# Shaping a nanobody against an ArnR1-like winged helix domain

The starting design is a 125-residue nanobody, modelled with its CDR2 and CDR3 loops against an ArnR1-like winged helix-turn-helix domain-containing protein from Sulfolobaceae. The structures and outcomes here are all computed, so experiments might tell a different story.

Target: MSRKRNRMEIIANILEECKGGIKKTRLMYKTNLSYRLFCKYTRLLEKKGLITFVDNEYRLTAKGYDYLNRVKEYINLLKKLKEMRESLEDLKDEKQLIKR

Starting nanobody: QVQLVESGGGSVQAGGSLRLSCAASGRTYSIDDMAWFRQAPGKERENVAVIDLEIDETYYAESVKGRFTISRDNAKNTVYLQMNSLKPEDTAVYYCAAADDPADNIYDPNEYDYWGQGTQVTVSS

A model of the two together, with the target as the first chain:
Amino acid sequence: MSRKRNRMEIIANILEECKGGIKKTRLMYKTNLSYRLFCKYTRLLEKKGLITFVDNEYRLTAKGYDYLNRVKEYINLLKKLKEMRESLEDLKDEKQLIKR
Amino acid sequence: QVQLVESGGGSVQAGGSLRLSCAASGRTYSIDDMAWFRQAPGKERENVAVIDLEIDETYYAESVKGRFTISRDNAKNTVYLQMNSLKPEDTAVYYCAAADDPADNIYDPNEYDYWGQGTQVTVSS
């Protein structure tokens, strides 16, 4: 069973694999992208200055490292928001107003 | 959620032209791909054209290349299908479809999350 990744997940996957430098073919394999999506996103990320192609490898730029850290933080905050929302729904379902 | 409404279908003589429109409404900011599919009586639904909304790249079924053009109007969240040099075999119900997440196989109907109700195109000899 395979689920479609959203745009942010695809970008984060590519940037993460580019940390130590990676050859084009291996990057496509590791990210499990179709050729179309691989070409789309590597071109987009190069244009934005997040990755570069040097010595036959993709590598993160300084901007790329910074963006990846921010994306990871964003993903973590979304997870935390979801957990908080679920916790509040549990309280709402139990009929509240409890004082000690 | 996203709602898609097609318009512009009708009847034309072979060699004529029609322009279909698909108006998207709702939470459209997450739509990555939009497409036109068609289904003739007794046949399976088949892809006609796709546009990647992020990069404005377009893709076409071989049977319509050179005759059909997919395009968009950013101001109205509307996608168009310009159909020129129409043939009787283009007769079908045309559907607009949209995908929330990037589609791997853009020709596969299962990649698309939202569908319009369809608009009839009839091309007579």

Numbering runs sequentially along each chain, without an antibody scheme.

The site is rich in positive charge. From CDR2, D52 forms salt bridges with target R36 and K40, and E54 with target R7 and K40. From CDR3, P102 nestles among target N6, R7, I10, L37 and Y41, while its neighbours make hydrogen bonds to target K4, S34 and R36.

Every change is made in the binder. Each mutant is compared with the working design, the best one so far.

## A103W

In which direction does A103W, in CDR3, push predicted binding?

Result: Sharply downward. The alanine's backbone hydrogen-bonds to target R36, but with tryptophan the binder finds no reliable placement. The large ring probably does not fit.

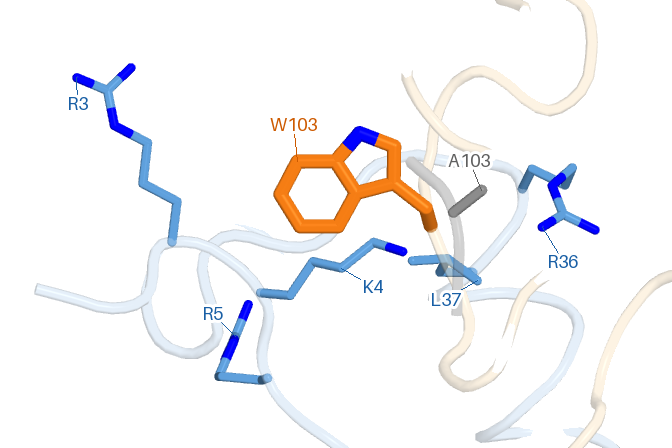
A103W near target K4, R36 and L37, with the old side chain gray, the new one orange and target residues blue. These views use one predicted model apiece and draw its polar contacts as dashes; the discussion ignores those that don't recur across predictions.

## D101P

Imagine a binder that differs from the working design only by D101P, in CDR3. How would its affinity compare?

Result: It is predicted to be lower. Proline keeps the backbone hydrogen bond to target K4 and the contacts with K4 and N6, and adds R5. Elsewhere, binder D33 gains a salt bridge to target R36. These gains do not explain the drop, though losing an acid near a basic surface might.

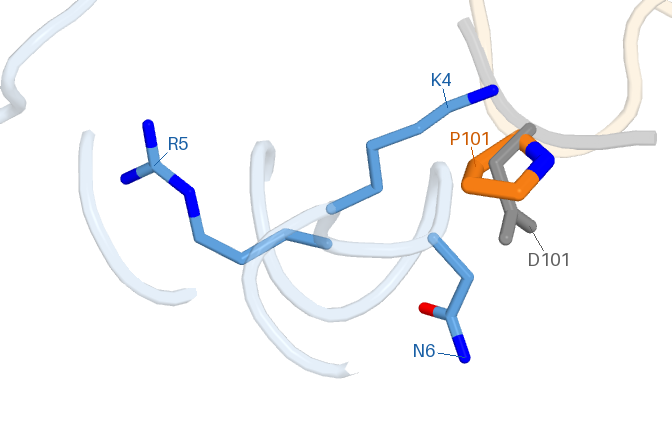
D101P beside target K4, R5 and N6.

## D52W

Which way would you expect D52W, in CDR2, to shift affinity?

Result: Predicted affinity falls steeply. Aspartate pairs with target R36 and K40, whereas tryptophan is bulky and uncharged, and no convincing complex forms. Either the lost charge or the added size could be responsible.

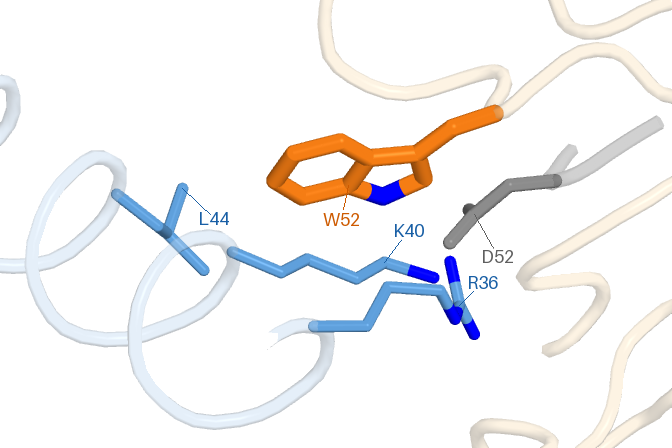
D52W with target R36, K40 and L44.

## E57D, D101F, A103N and I106E

Does a mutant carrying E57D, D101F, A103N and I106E retain less affinity than the working design?

Result: Yes, far less in the model. Originally, CDR2's E57 grazes target R43, while in CDR3, D101 touches target K4 and N6, and A103 and I106 meet target R36. The mutant has no dependable binding position, and we cannot single out a cause.

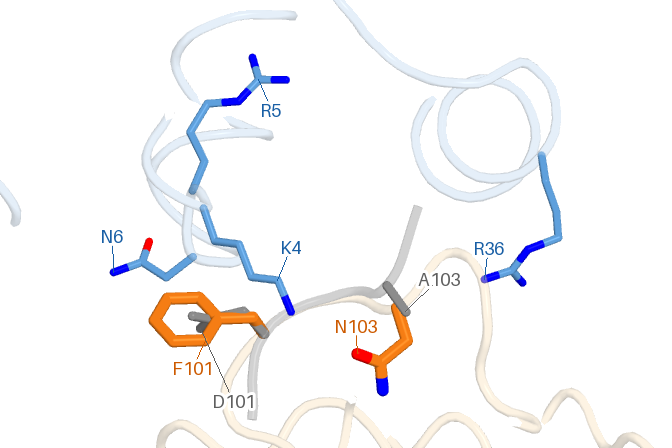
D101F and A103N near target K4, R5, N6 and R36.

## P102V

Does P102V, in CDR3, push binding up or down?

Result: Down, by prediction. Valine touches the same target residues as proline and adds a backbone hydrogen bond with target R5, but binder D101 loses its bond to target K4. Proline's ring may hold the loop in a useful shape.

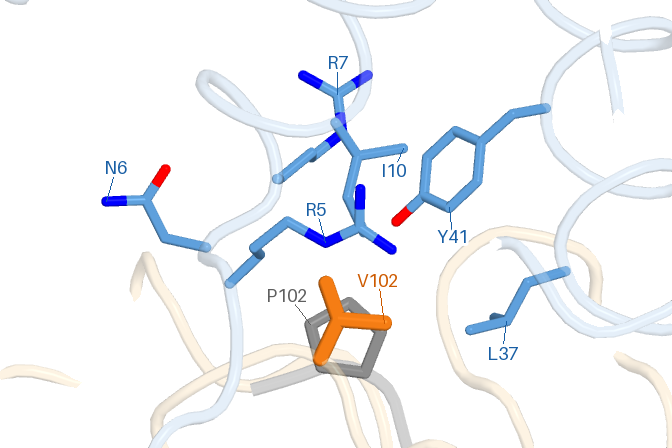
P102V among target R5, N6, R7, I10, L37 and Y41.

## D52N, E54Y, D101F and A103G

Suppose we make D52N, E54Y, D101F and A103G together. How would affinity compare?

Result: Computed affinity is much lower, and the binder's placement becomes uncertain. The CDR2 acids facing target R7, R36 and K40 are gone, and CDR3 is altered beside target K4 and R36. Lost charge pairing is a plausible cause, but this mutant does not isolate it.

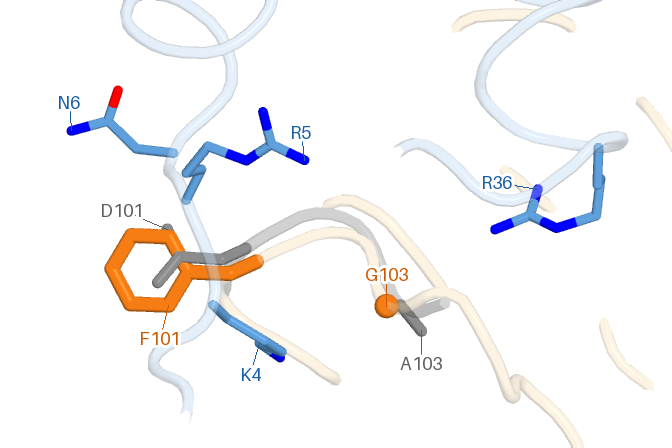
D101F and A103G, laid onto the earlier design's pose, near target K4, R5, N6 and R36.

## A103I

What shift in affinity would you forecast for A103I?

Result: Essentially none is predicted. Isoleucine preserves the backbone bond to target R36 and reaches target K4, while binder D101 loses its bond to K4. The position seems to have room for isoleucine, though not tryptophan. Alanine stays.

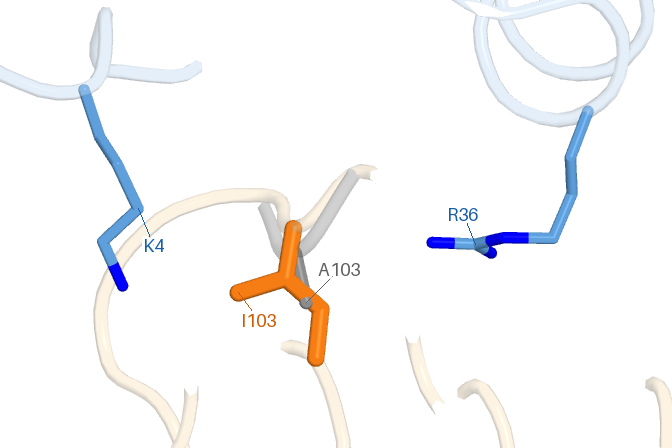
A103I with target K4 and R36.

## D33G, E57F, P102V and D104T

Is less affinity left after D33G, E57F, P102V and D104T?

Result: Yes, much less is expected, and no trustworthy pose emerges. D33 in CDR1 and E57 in CDR2 only brush target R36 and R43, respectively, while D104 in CDR3 hydrogen-bonds to target S34. Removing these acids may compound the cost already seen for P102V.

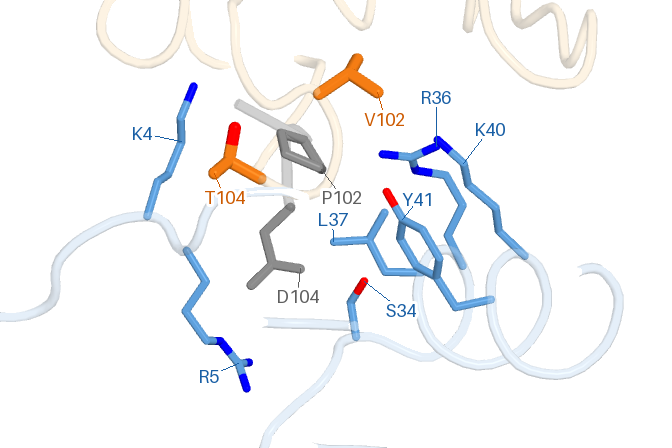
P102V and D104T, laid onto the earlier design's pose, near target S34, R36, L37 and Y41.

## Y59F

Where does Y59F, in CDR2, send binding?

Result: Predicted binding stays about where it is. Either ring lies against target R36, suggesting that the hydroxyl matters little. Binder D104 loses its hydrogen bond to target S34 without evident cost. Tyrosine is kept.

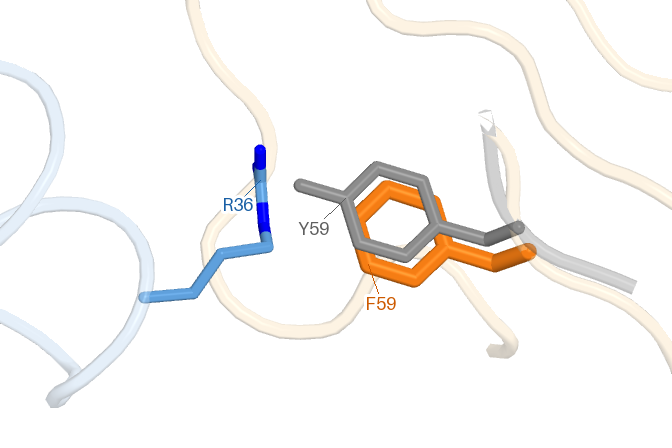
Y59F beside target R36.

## E111D

Picture the working design with only E111D, in CDR3. How would its affinity compare?

Result: It is modelled as roughly unchanged. The shorter acid keeps the backbone bond to target K4 and adds close contact with it, while binder D104 again lets go of target S34. A backbone bond plausibly depends little on side-chain length. The starting design remains our reference.

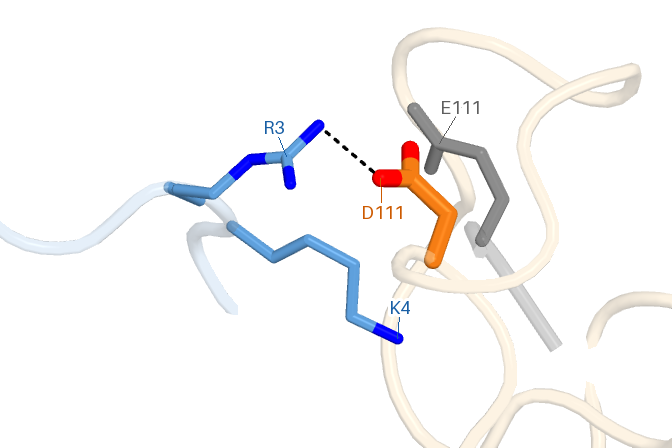
E111D near target R3 and K4.

## D33E

Which way should D33E, in CDR1, move affinity?

Result: Upward, the model predicts. Aspartate hardly reaches target R36, whereas glutamate forms a salt bridge with it. The extra methylene probably brings the same charge comfortably within range. This mutant becomes the working design.

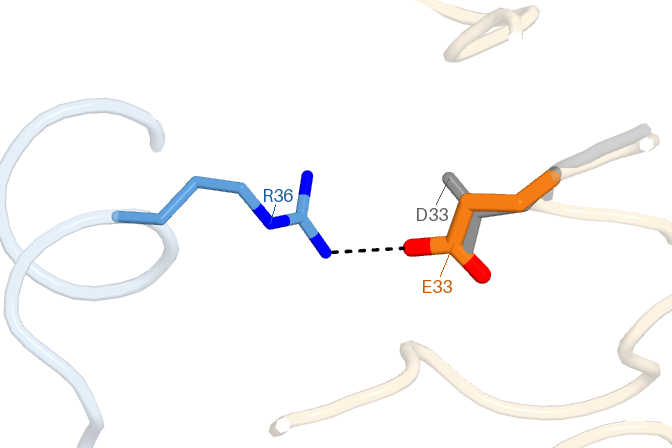
D33E with target R36.

## I31L, D100S, D101P and E111D

Does adding I31L, D100S, D101P and E111D leave less affinity than the working design has?

Result: No, predicted affinity rises, and all four changes are carried forward. Position 31 in CDR1 has no steady contact before or after, and S100 in CDR3 newly grazes target K4. P101 and D111 preserve the backbone bonds to K4.

Elsewhere, binder E57 gains a salt bridge to target R43, and D104 bonds to target S34 through its backbone, while P102 withdraws from target N6, R7 and I10. Tested singly in the starting design, D101P hurt and E111D was neutral, so context may matter, and no one change can take the credit.

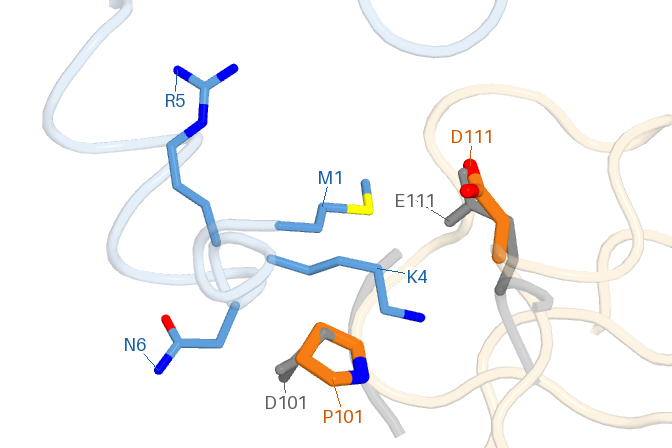
D101P and E111D near target K4, R5 and N6.

## D52T

In which direction does D52T push binding?

Result: Strongly downward in the prediction, with no settled binding mode. Threonine is small, but lacks aspartate's charge for pairing with target R36 and K40. Taken with D52W, this suggests that the acid itself matters.

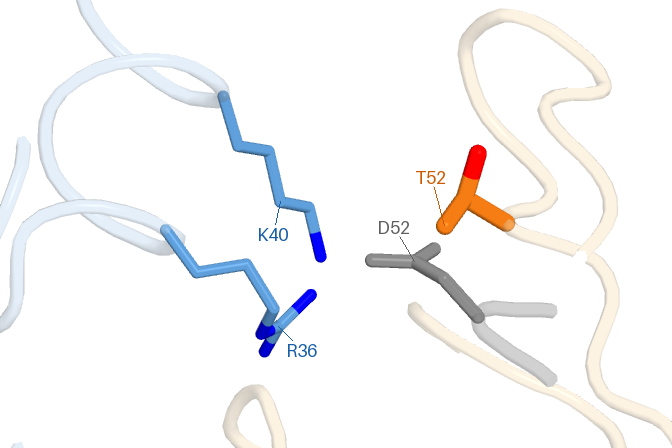
D52T with target R36 and K40.

## D104Q

Consider a binder differing only by D104Q, in CDR3. How would its affinity compare?

Result: It is predicted to be higher. Glutamine keeps the backbone bond to target S34, adds a hydrogen bond to that residue's backbone, and rests against target L33 and L37. Binder P102 also regains target N6. A longer, neutral side chain seems to suit this less charged patch, and D104Q joins the working design.

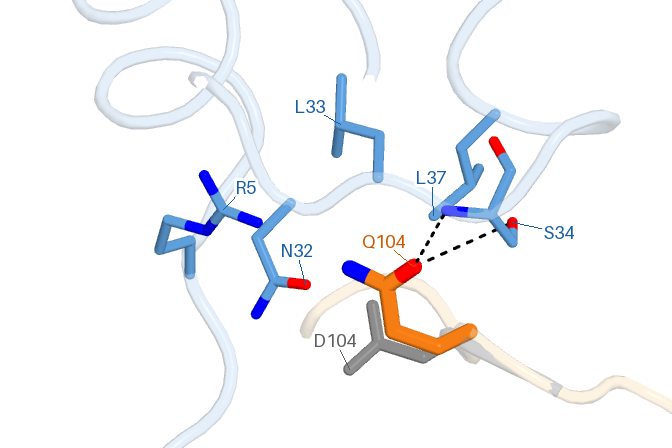
D104Q with target L33, S34 and L37.

## P102Q

What do you expect P102Q to do to affinity?

Result: A large drop is predicted. Proline touches target N6 and L37. Glutamine gives up N6, reaches I10, and hydrogen-bonds to Y41 and the R5 backbone. Meanwhile, binder Q104 loses target L37 and trades its bond to the S34 backbone for one to N32. The new bonds apparently cannot offset a disturbed loop.

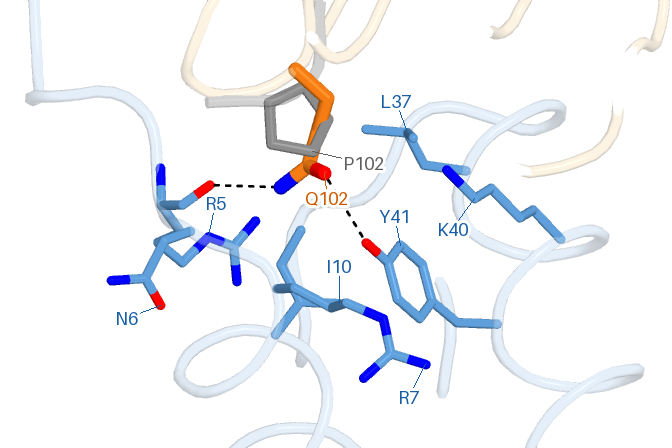
P102Q among target R5, N6, I10, L37 and Y41.

## P102T

Does the P102T mutant hold less affinity than the working design?

Result: Yes, it is computed to hold less. Threonine keeps target L37 but loses N6, and binder Q104 shifts much as it does with P102Q. Valine, glutamine and threonine all fall short, which points to proline's shape and rigidity.

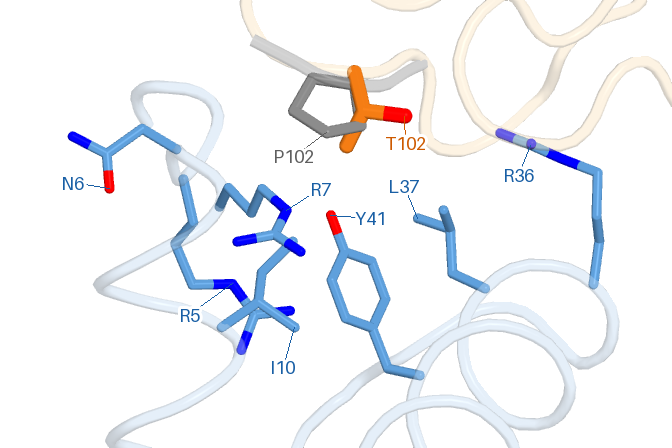
P102T near target N6, L37 and Y41.

## E57M, P101E, Q104D and D111Y

Which way do E57M, P101E, Q104D and D111Y together push binding?

Result: Far downward, according to the model. M57 loses glutamate's faint contact with target R43, and E101 still touches target K4 but loses the bond to it and the contacts with R5 and N6. D104 bonds to target S34 but leaves L33 and L37. Y111 adds contacts with target S2, apparently too little compensation. Reversing D104Q probably contributes, though the effects cannot be separated.

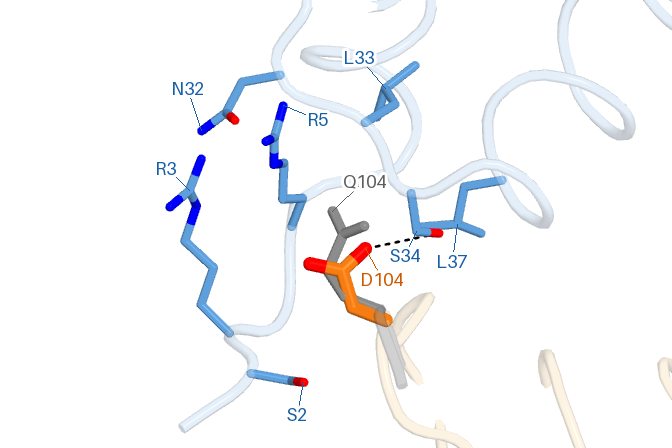
Q104D near target L33, S34 and L37.

## P101E, Q104D, I106Y and D111Y

Imagine P101E, Q104D, I106Y and D111Y combined in CDR3. How would affinity compare?

Result: Predicted affinity is far lower, and the complex cannot be modelled with confidence. The replaced residues meet target K4 through N6, L33, S34, R36 and L37. The previous mutant shares three of these changes and also falls steeply, so I106Y cannot simply be blamed.

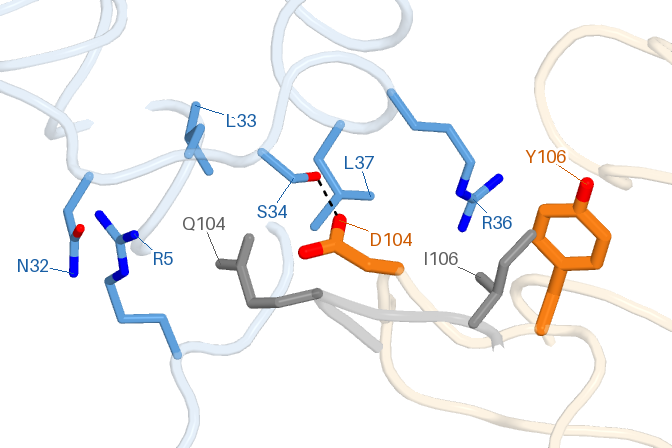
Q104D and I106Y near target L33, S34, R36 and L37.

## What this target wants

The best design overall carries I31L, D33E, D100S, D101P, D104Q and E111D. Its predicted binding is far better than the starting design's, with a confidently modelled interface.

Final nanobody: QVQLVESGGGSVQAGGSLRLSCAASGRTYSLDEMAWFRQAPGKERENVAVIDLEIDETYYAESVKGRFTISRDNAKNTVYLQMNSLKPEDTAVYYCAAASPPAQNIYDPNDYDYWGQGTQVTVSS

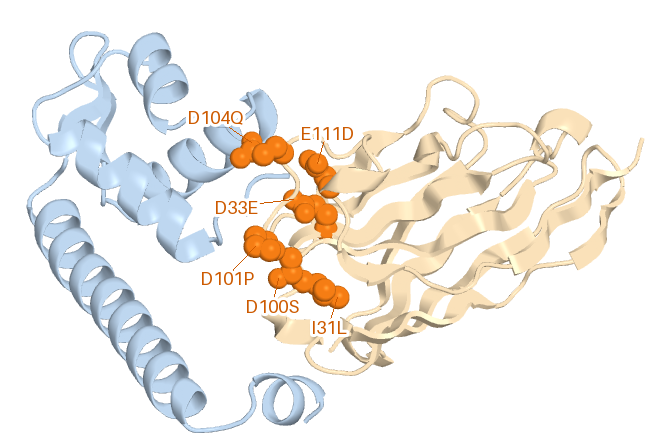
The final complex, with the target pale blue, the binder pale orange and side chains that differ from the start as orange spheres.

The predictions favor acids facing the target's basic helices: glutamate at binder position 33 for R36, aspartate at 52 for R36 and K40, and E54, never changed alone, for R7 and K40. Binder I55 lies against target K40, while I106 and an aromatic ring at 59 flank target R36.

In CDR3, they favor proline at 102 against target N6 and L37, alanine or isoleucine at 103, and glutamine at 104 for target L33, S34 and L37. Target K4 is held by the backbones of binder P101 and D111 and a salt bridge from D113, although proline at 101 is favored only alongside other changes.

They argue against removing the charge at 52, replacing P102, or putting a side chain as large as tryptophan at 103. Extra contacts alone are no guarantee of stronger predicted binding.